Researcher: The binder covers a tyrosine-rich surface of strands and neighbouring loops on a bacterial methyltransferase domain-containing protein.

The target sequence is: MANYQTFAKLYDDLFDDDAYADWLQYAVNQIKNPQAPLLELAGGAGRLALRLKQKGFDVTVFDLSEEMLSLAQAHAAEAQVDLPLVQGDMREWSDYQKQFGTITSFADSFNYLANEVETLMAFQQVYDHLTTGGQFLFDVITPYQTDVYYPGYMYNYHDDEMAFLWSSYGVENAVHTVEHELIFFIYDEAIDGYKQLTEIHTERTYDLGTYQRLLAQAGFVHIEVTGDFGRQKQVDDQTNRWFFSAQKG

The starting design, a 92-residue minibinder, is: RRRRRLKNVFPELDDDDDDDEIPLLAIQYRNKNDDDGYIYVYVDGDDITVEITDDGGDDVTVDVDEDDRGIYHIEIDIDGEKYRAETEEPKR

In silico complex, binder last:
């Protein structure tokens, strides 16, 4: 069997129906106006958005990657669900006219932005695309995650057809920054061997006060933070992921 | 870097081997003798087996714990230095 597979397709195939269950539960619990239009910013292959759509949310997926959106379209078609898709850059999409009652950005999508300036730009775009009283929900990994947990971290998975190797490293002279080395080995019958695909993804985060300041600078109010998908009401220095809820006006 | 002591390695085993057992996780490390040591984690039902080879006299301990999602959390201690890894059983 000759299969052309991209890194994005292989990576997306690692996720099953339950991969986003905690984010789904968080979103369902936290969204104050479930009937308003919802934008999932950096929604990728649309797996979470599809589940939200199936629960009756009016969700649109926004992503920079045409390849990820093509996967999202395929998933939506398979589920026989109409899932609106928008290609765009979360740092600058002022030409997009629709307003939303809720905007979400889950699975540490903001940690792939290059710096505080880009983070503020994206926060400002979210603010401008929310209706008055609208809500922004997102999660980021924490300095504990980048500085303590991920350096030296390894994940290994394989089945009869492929292996996936993930290794994370700290970055010298870059605070709160990690590199994720992601490697696929895919069995190829034609050569009776394995083809390798490798990508390096960099994440960076900031201290809690920085996120709060940037959100306030973008105009958000009622900024709340929890851990563990909302279950940890008081975060601490070992919290690995912050879940933010912020409002426009 | 980064001076990696541990390296995540491809768990492919030689097909010519009569042993069908394939580890869920394979880690290479540099032992005290400046040679390659290996840590293998195997899971067969409820049985978890850890194999450590070529430790070169290092004090290597490995603790494996499965959570309620079926993820194996692996803590590795080599001479007091701690490392973390995760793995899970094939879904196919």
């Amino acid at each position: 069997m000759a299969n052309y597979q991209t890194f994005a397709k292989l990576y997306d195939d690692l996720f099953d129906d339950d991969a986003y269950a905690d984010w789904l539960q968080y979103a369902v619990n936290q969204i104050k106006n479930p009937q308003a239009p919802l934008l999932e910013l950096a929604g990728g292959a649309g797996r979470l958005a599809l589940r939200l759509k199936q629960k009756g949310f009016d969700v649109t997926v926004f992503d920079l990657s045409e390849e990820m959106l093509s996967l999202a379209q395929a998933h939506a078609a398979e589920a026989q669900v109409d899932l609106p898709l928008v290609q765009g850059d979360m740092r600058e999409w002022s030409d997009y006219q629709k307003q939303f009652g809720t905007i979400t950005s889950f699975a540490d999508s903001f940690n792939y932005l290059a710096n505080e300036v880009e983070t503020l730009m994206a926060f400002q775009q979210v603010y401008d695309h929310l209706t008055t009283g609208g809500q922004f929900l997102f999660d980021v990994i924490t300095p504990y995650q980048t500085d303590v947990y991920y350096p030296g971290y390894m994940y290994n998975y394989h089945d009869d057809e492929m292996a996936f190797l993930w290794s994370s490293y700290g970055v010298e002279n870059a605070v709160h920054t990690v590199e994720h080395e992601l490697i696929f080995f895919i069995y190829d019958e034609a050569i009776d061997g394995y083809k390798q695909l490798t990508e390096i993804h960099t994440e960076r985060t900031y201290d809690l006060g920085t996120y709060q300041r940037l959100l306030a600078q973008a105009g958000f109010v009622h900024i709340e933070v929890t851990g563990d998908f909302g279950r940890q009401k008081q975060v601490d220095d070992q919290t690995n992921r912050w879940f933010f809820s912020a409002q426009k006006g | 870097r980064r001076r990696r002591r541990l390296k995540n390695v491809f768990p492919e085993l030689d097909d010519d081997d009569d042993d069908d057992e394939i580890p869920l996780l394979a880690i290479q490390y540099r032992n005290k003798n400046d040679d390659d040591g290996y840590i293998y984690v195997y899971v067969d039902g409820d049985d978890i087996t850890v194999e450590i080879t070529d430790d070169g006299g290092d004090d290597v301990t490995v603790d494996v714990d499965e959570d309620d999602r079926g993820i194996y959390h692996i803590e590795i201690d080599i001479d007091g230095e701690k490392y973390r890894a995760e793995t899970e059983e094939p879904k196919r």

How do they fit together?

Modeller: Binder strand 6 pairs its backbone with target M154 and N156, while strand 1 and an N-terminal loop lie against the same sheet. These structures and outcomes are computed, so even a plausible binding effect remains an unmeasured prediction. Each step is compared with the parent, the best design so far.

Researcher: What does R4Y+I22K do?

Modeller: It is predicted to be neutral, so the parent stays. Binder loop residue R4 has no lasting contact, whereas tyrosine reaches target P151, G152 and Y169. Binder K22 gives up the isoleucine's contact with target H158, although neighbouring P23 gains a backbone hydrogen bond to that histidine. Gains and losses may cancel.

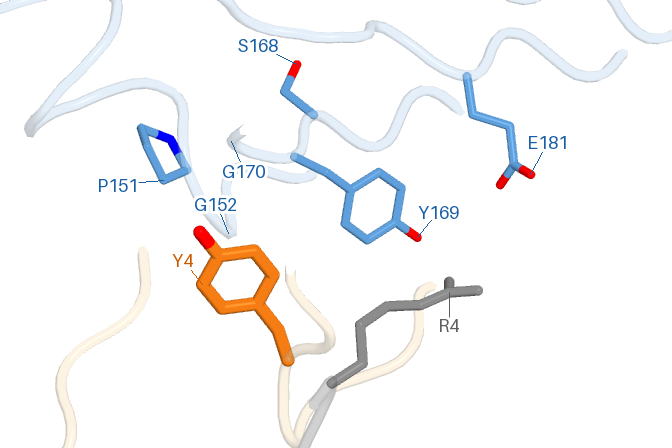
R4Y near target P151, G152 and Y169, with the old side chain gray, the new one orange and target residues blue. These views use one predicted model apiece and draw its polar contacts as dashes; the description keeps to bonds found in a majority of the models.

Researcher: And R4I+I27E?

Modeller: That pair is predicted to be severely damaging, leaving no reliable binding arrangement. In the parent, binder I27 on strand 1 rests against target M154. A carboxylate is probably a poor partner for that nonpolar side chain, but the change at position 4 could also contribute.

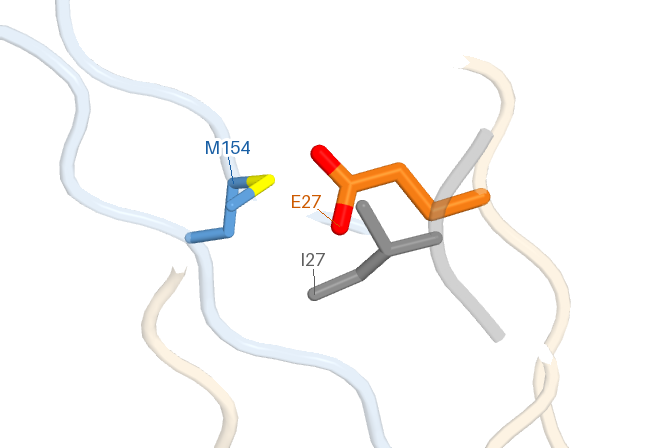
I27E beside target M154, with the variant overlaid on the parent's pose.

Researcher: How does R1N+R4K fare?

Modeller: The changes are predicted to be tolerated, without displacing the parent. Neither binder arginine holds a steady contact beforehand. N1 now grazes target E172, and K4 lies against target Y169 and hydrogen bonds to it. These additions on a probably mobile terminus bring no clear advantage.

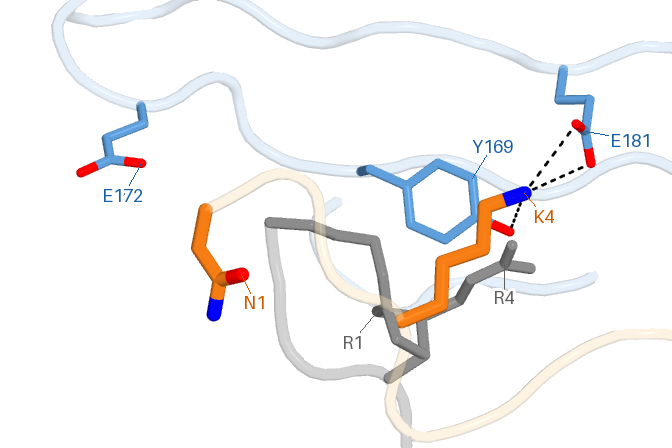
R4K and R1N near target Y169, E172 and E181.

Researcher: What about L24W+E88N?

Modeller: The variant is inferior by the score. On binder strand 1, L24 only brushes target N156 and H158, while W24 makes a backbone hydrogen bond to N156, with no packing to show for its large ring. Binder N88, in the loop after strand 6, keeps the glutamate's hydrogen bond to target Y155 and its contacts with Y155 and Y157. The contacts do not explain the decline.

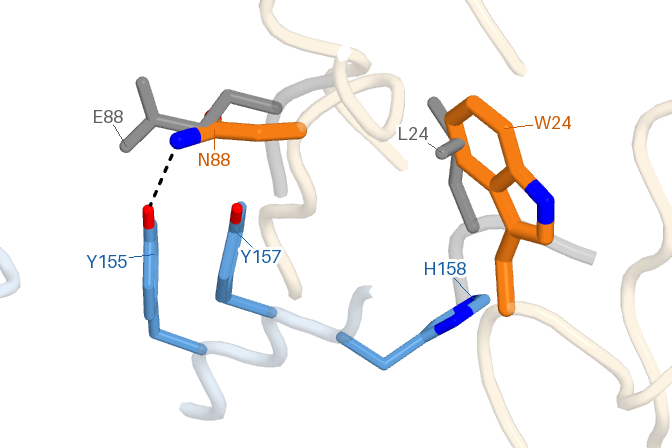
E88N and L24W with target Y155, Y157 and H158.

Researcher: What happens with L25K+E86L?

Modeller: The prediction is strongly deleterious, and the binder's placement becomes uncertain. The parent's L25 sits against target N156. Its E86, on strand 6, hydrogen bonds to target Y149 and Y153, lies along Y153 and Y155, and pairs its backbone with M154 and N156. Leucine cannot make those side-chain bonds, and lysine may put a charge somewhere too enclosed. Either change could be responsible.

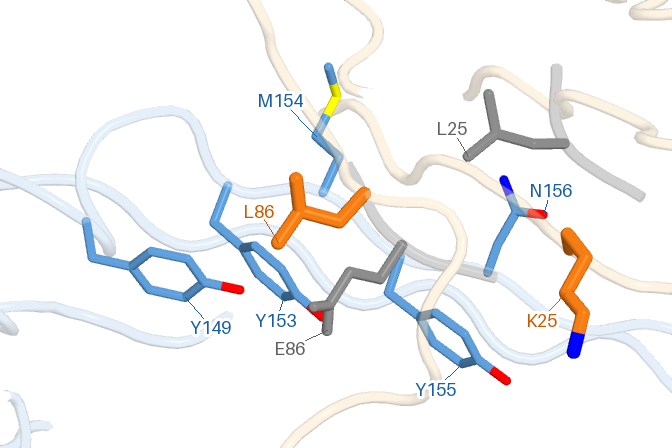
E86L and L25K near target Y149, Y153, M154, Y155 and N156.

Researcher: N8D+I27L keeps both side chains about the same size. How does it compare?

Modeller: It is far inferior by the score, with no dependable model of the complex. The parent's loop residue N8 touches target M154 and L165 and hydrogen bonds to N156 and the backbone of Y155 and W166. Aspartate lacks the amide's hydrogen bond donor and adds a charge, which plausibly upsets that network. Leucine at binder position 27 may also fit differently against M154.

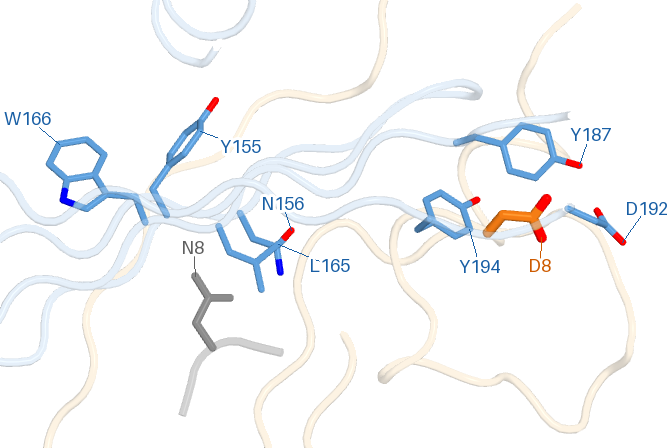
N8D near target Y155, N156, L165 and W166, with the variant overlaid on the parent's pose.

Researcher: And K7L+E86M?

Modeller: This pair is predicted to be deleterious. Binder M86 preserves the backbone pairing and the contacts with target Y153 and Y155, but loses the hydrogen bonds to Y149 and Y153. In the binder loop, L7 loses the lysine's faint contact with target M154. The missing bonds might matter, though neither change is isolated.

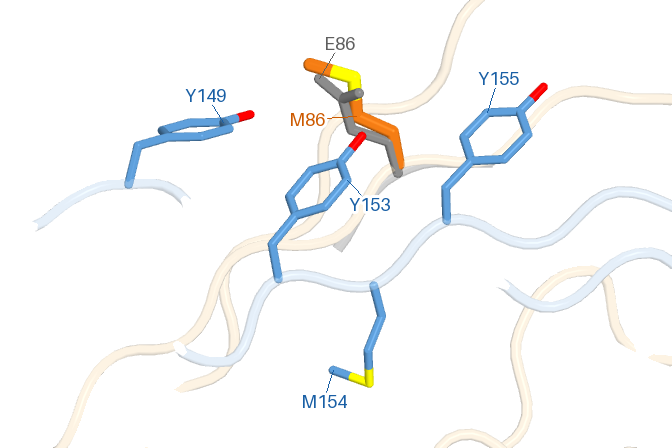
E86M with target Y149, Y153, M154 and Y155.

Researcher: What comes of K82R+E88R?

Modeller: It is predicted to be beneficial and becomes the parent. Binder position 82, on strand 6, has no stable target contact with either residue. R88 stays against target Y157 but drops the glutamate's contacts with Y155, and binder P23 gains a backbone hydrogen bond to target H158. A positive charge may suit the acidic residues on this side of the target, but the contacts alone do not account for the gain or assign it to one change.

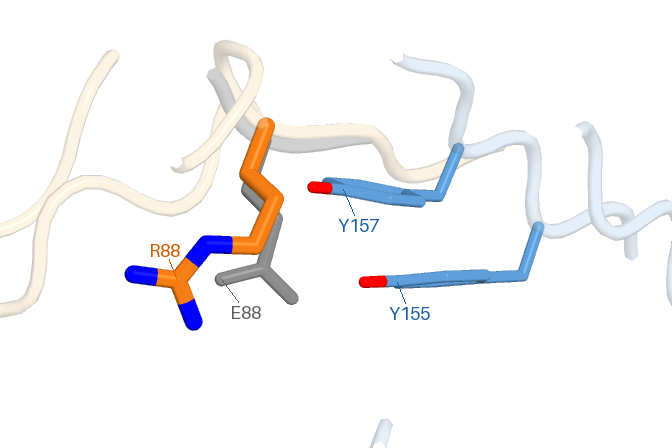
E88R beside target Y155 and Y157.

Researcher: How does L13F+E86A compare with that parent?

Modeller: Its predicted effect is neutral, and it is not carried forward. Binder F13 loses the leucine's loop contact with target Y194. A86 gives up the glutamate's contact and hydrogen bond with target Y153, yet still touches Y155 and pairs with M154 and N156. This suggests that the glutamate is dispensable here, so lost hydrogen bonds are at best a partial explanation for the leucine and methionine variants.

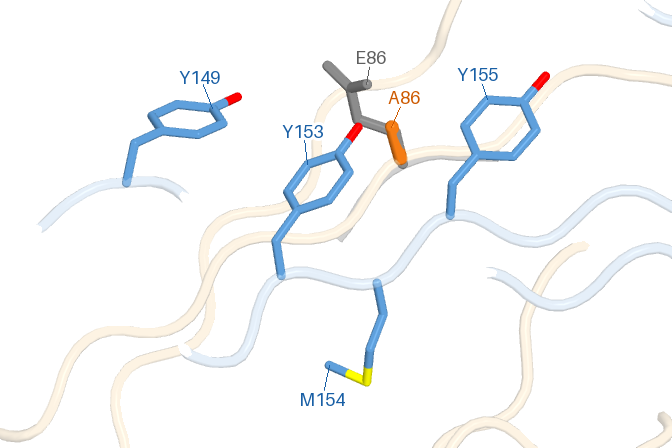
E86A with target Y149, Y153, M154 and Y155.

Researcher: What about L24E+A26I?

Modeller: The result is superior by the score, and both changes on strand 1 enter the parent. Binder E24 replaces the leucine's glancing contacts with a backbone hydrogen bond to target N156 and packing against H158. I26 loses the alanine's slight touch on N156, though its branched side chain could stabilize the strand. Elsewhere, binder L13 gains target H158, M162 and A163, while binder N8 loses its bond to the Y155 backbone and L25 leaves N156. The benefit may come from this overall resettling, since W24 makes the same backbone bond in an inferior variant.

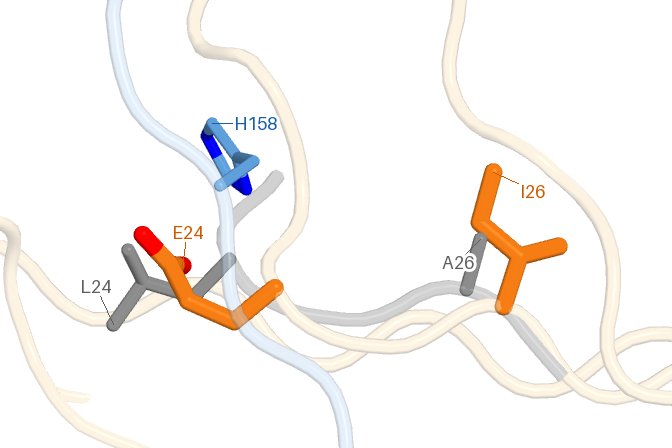
L24E and A26I with target H158.

Researcher: And R4Q+I71R?

Modeller: It is predicted to be highly damaging, with no trustworthy placement on the target. Neither binder R4 nor I71, on strand 5, steadily touches the target in the parent, so the contacts offer no explanation. Arginine at 71 might disturb the binder's own fold.

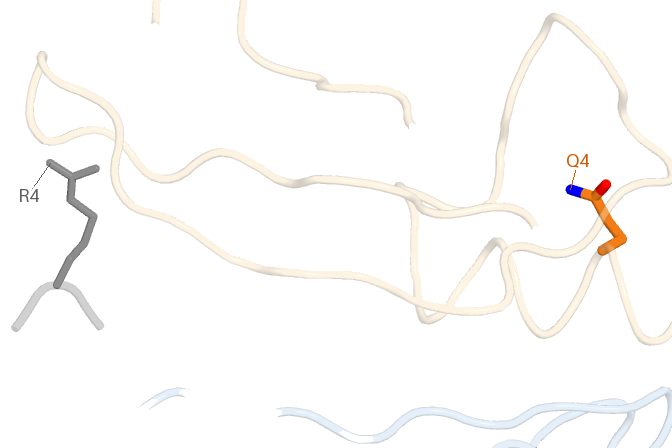
R4Q, with the variant overlaid on the parent's pose and no target residue close enough to draw.

Researcher: What does R4Q+K7Q do?

Modeller: The variant is markedly inferior by the score. Binder Q4, like the arginine, has no lasting contact, and Q7 grazes target M154 as the lysine does. Binder L25 regains target N156, while K91 loses a hydrogen bond to the backbone of target L14. Such small shifts hardly explain the size of the drop. Removing two positive charges could weaken attraction to this acidic target.

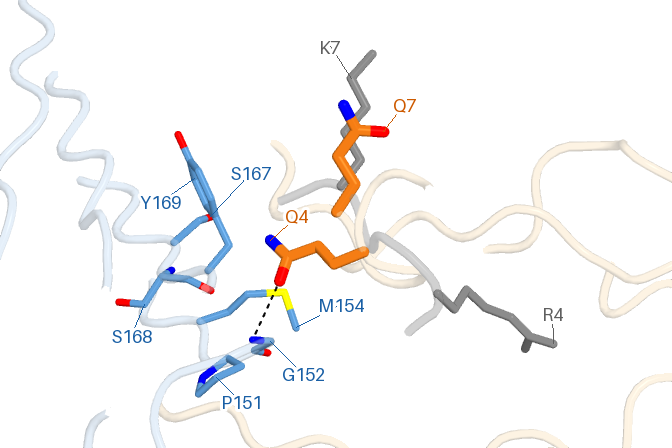
R4Q and K7Q near target P151, M154 and Y169, with the parent overlaid on the new pose.

Researcher: How about R2Y+R5M?

Modeller: The predicted effect is severely deleterious, and no convincing complex emerges. In the parent's N-terminal loop, R2 forms a salt bridge with target E172 and R5 lies against target Y169. Tyrosine cannot replace that ion pair, and methionine offers the aromatic ring no positive charge, so the terminus may lose its hold.

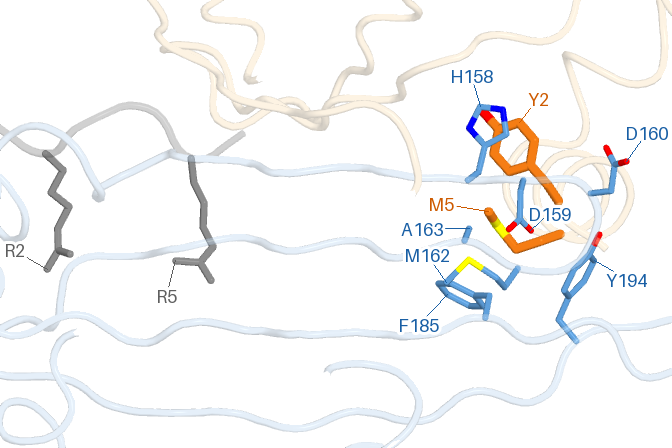
R2Y and R5M with target H158, D159, M162 and F185, with the variant overlaid on the parent's pose.

Researcher: And N8A+P11A?

Modeller: Together they are predicted to be very damaging. Binder A8 still touches target M154 and L165, but loses the asparagine's hydrogen bonds to N156, S167 and the W166 backbone. A11 loses the proline's light contact with L165 and may loosen the loop. Binder L13 also leaves target H158, M162 and A163, although L25 regains N156. Alongside the aspartate variant, this suggests that the amide at position 8 matters, though it is never changed alone.

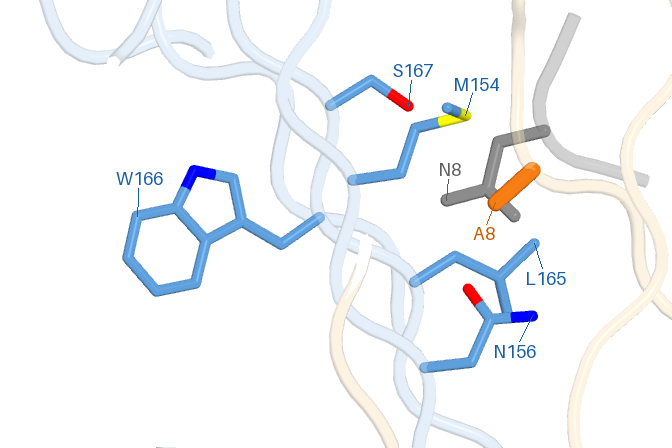
N8A with target M154, N156, L165, W166 and S167.

Researcher: Which design is best overall?

Modeller: The one carrying L24E+A26I+K82R+E88R, which is superior to the start by the score and has a confidently predicted interface.

Its sequence is: RRRRRLKNVFPELDDDDDDDEIPELIIQYRNKNDDDGYIYVYVDGDDITVEITDDGGDDVTVDVDEDDRGIYHIEIDIDGERYRAETREPKR

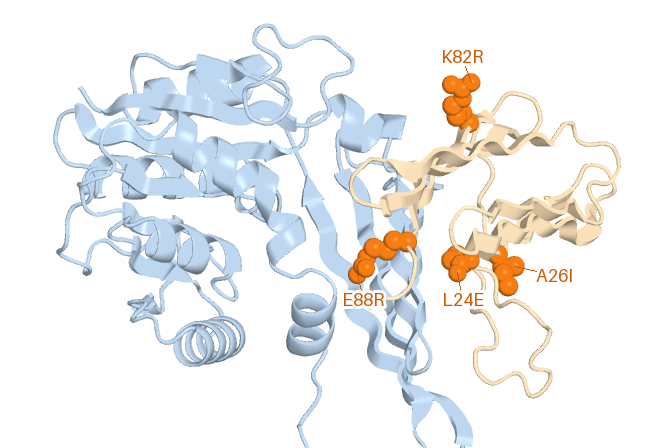
The whole final complex, with the target pale blue, the binder pale orange and side chains that differ from the start as orange spheres.

Researcher: What does this target want from a binder?

Modeller: The predictions favor backbone pairing with target M154 and N156 through binder positions 84 and 86, supported by backbone bonds at position 24. Glutamate or alanine can serve at 86. They favor asparagine at binder position 8, bonding to target N156, W166 and S167, and nonpolar L25 and I27 against target M154. Binder F10, never varied, and L13 cover the patch around target A163 and Y194.

At the edges, the favored design uses positive side chains: binder R2 at target E172, R5 at Y169, R88 at Y155 and Y157, and K91 at D16.

The predictions argue against charges at binder positions 25 and 27, replacing N8, long nonpolar residues at 86, and stripping positive charge from the N-terminal loop. Because all changes come in pairs, each of these single-position preferences remains an inference.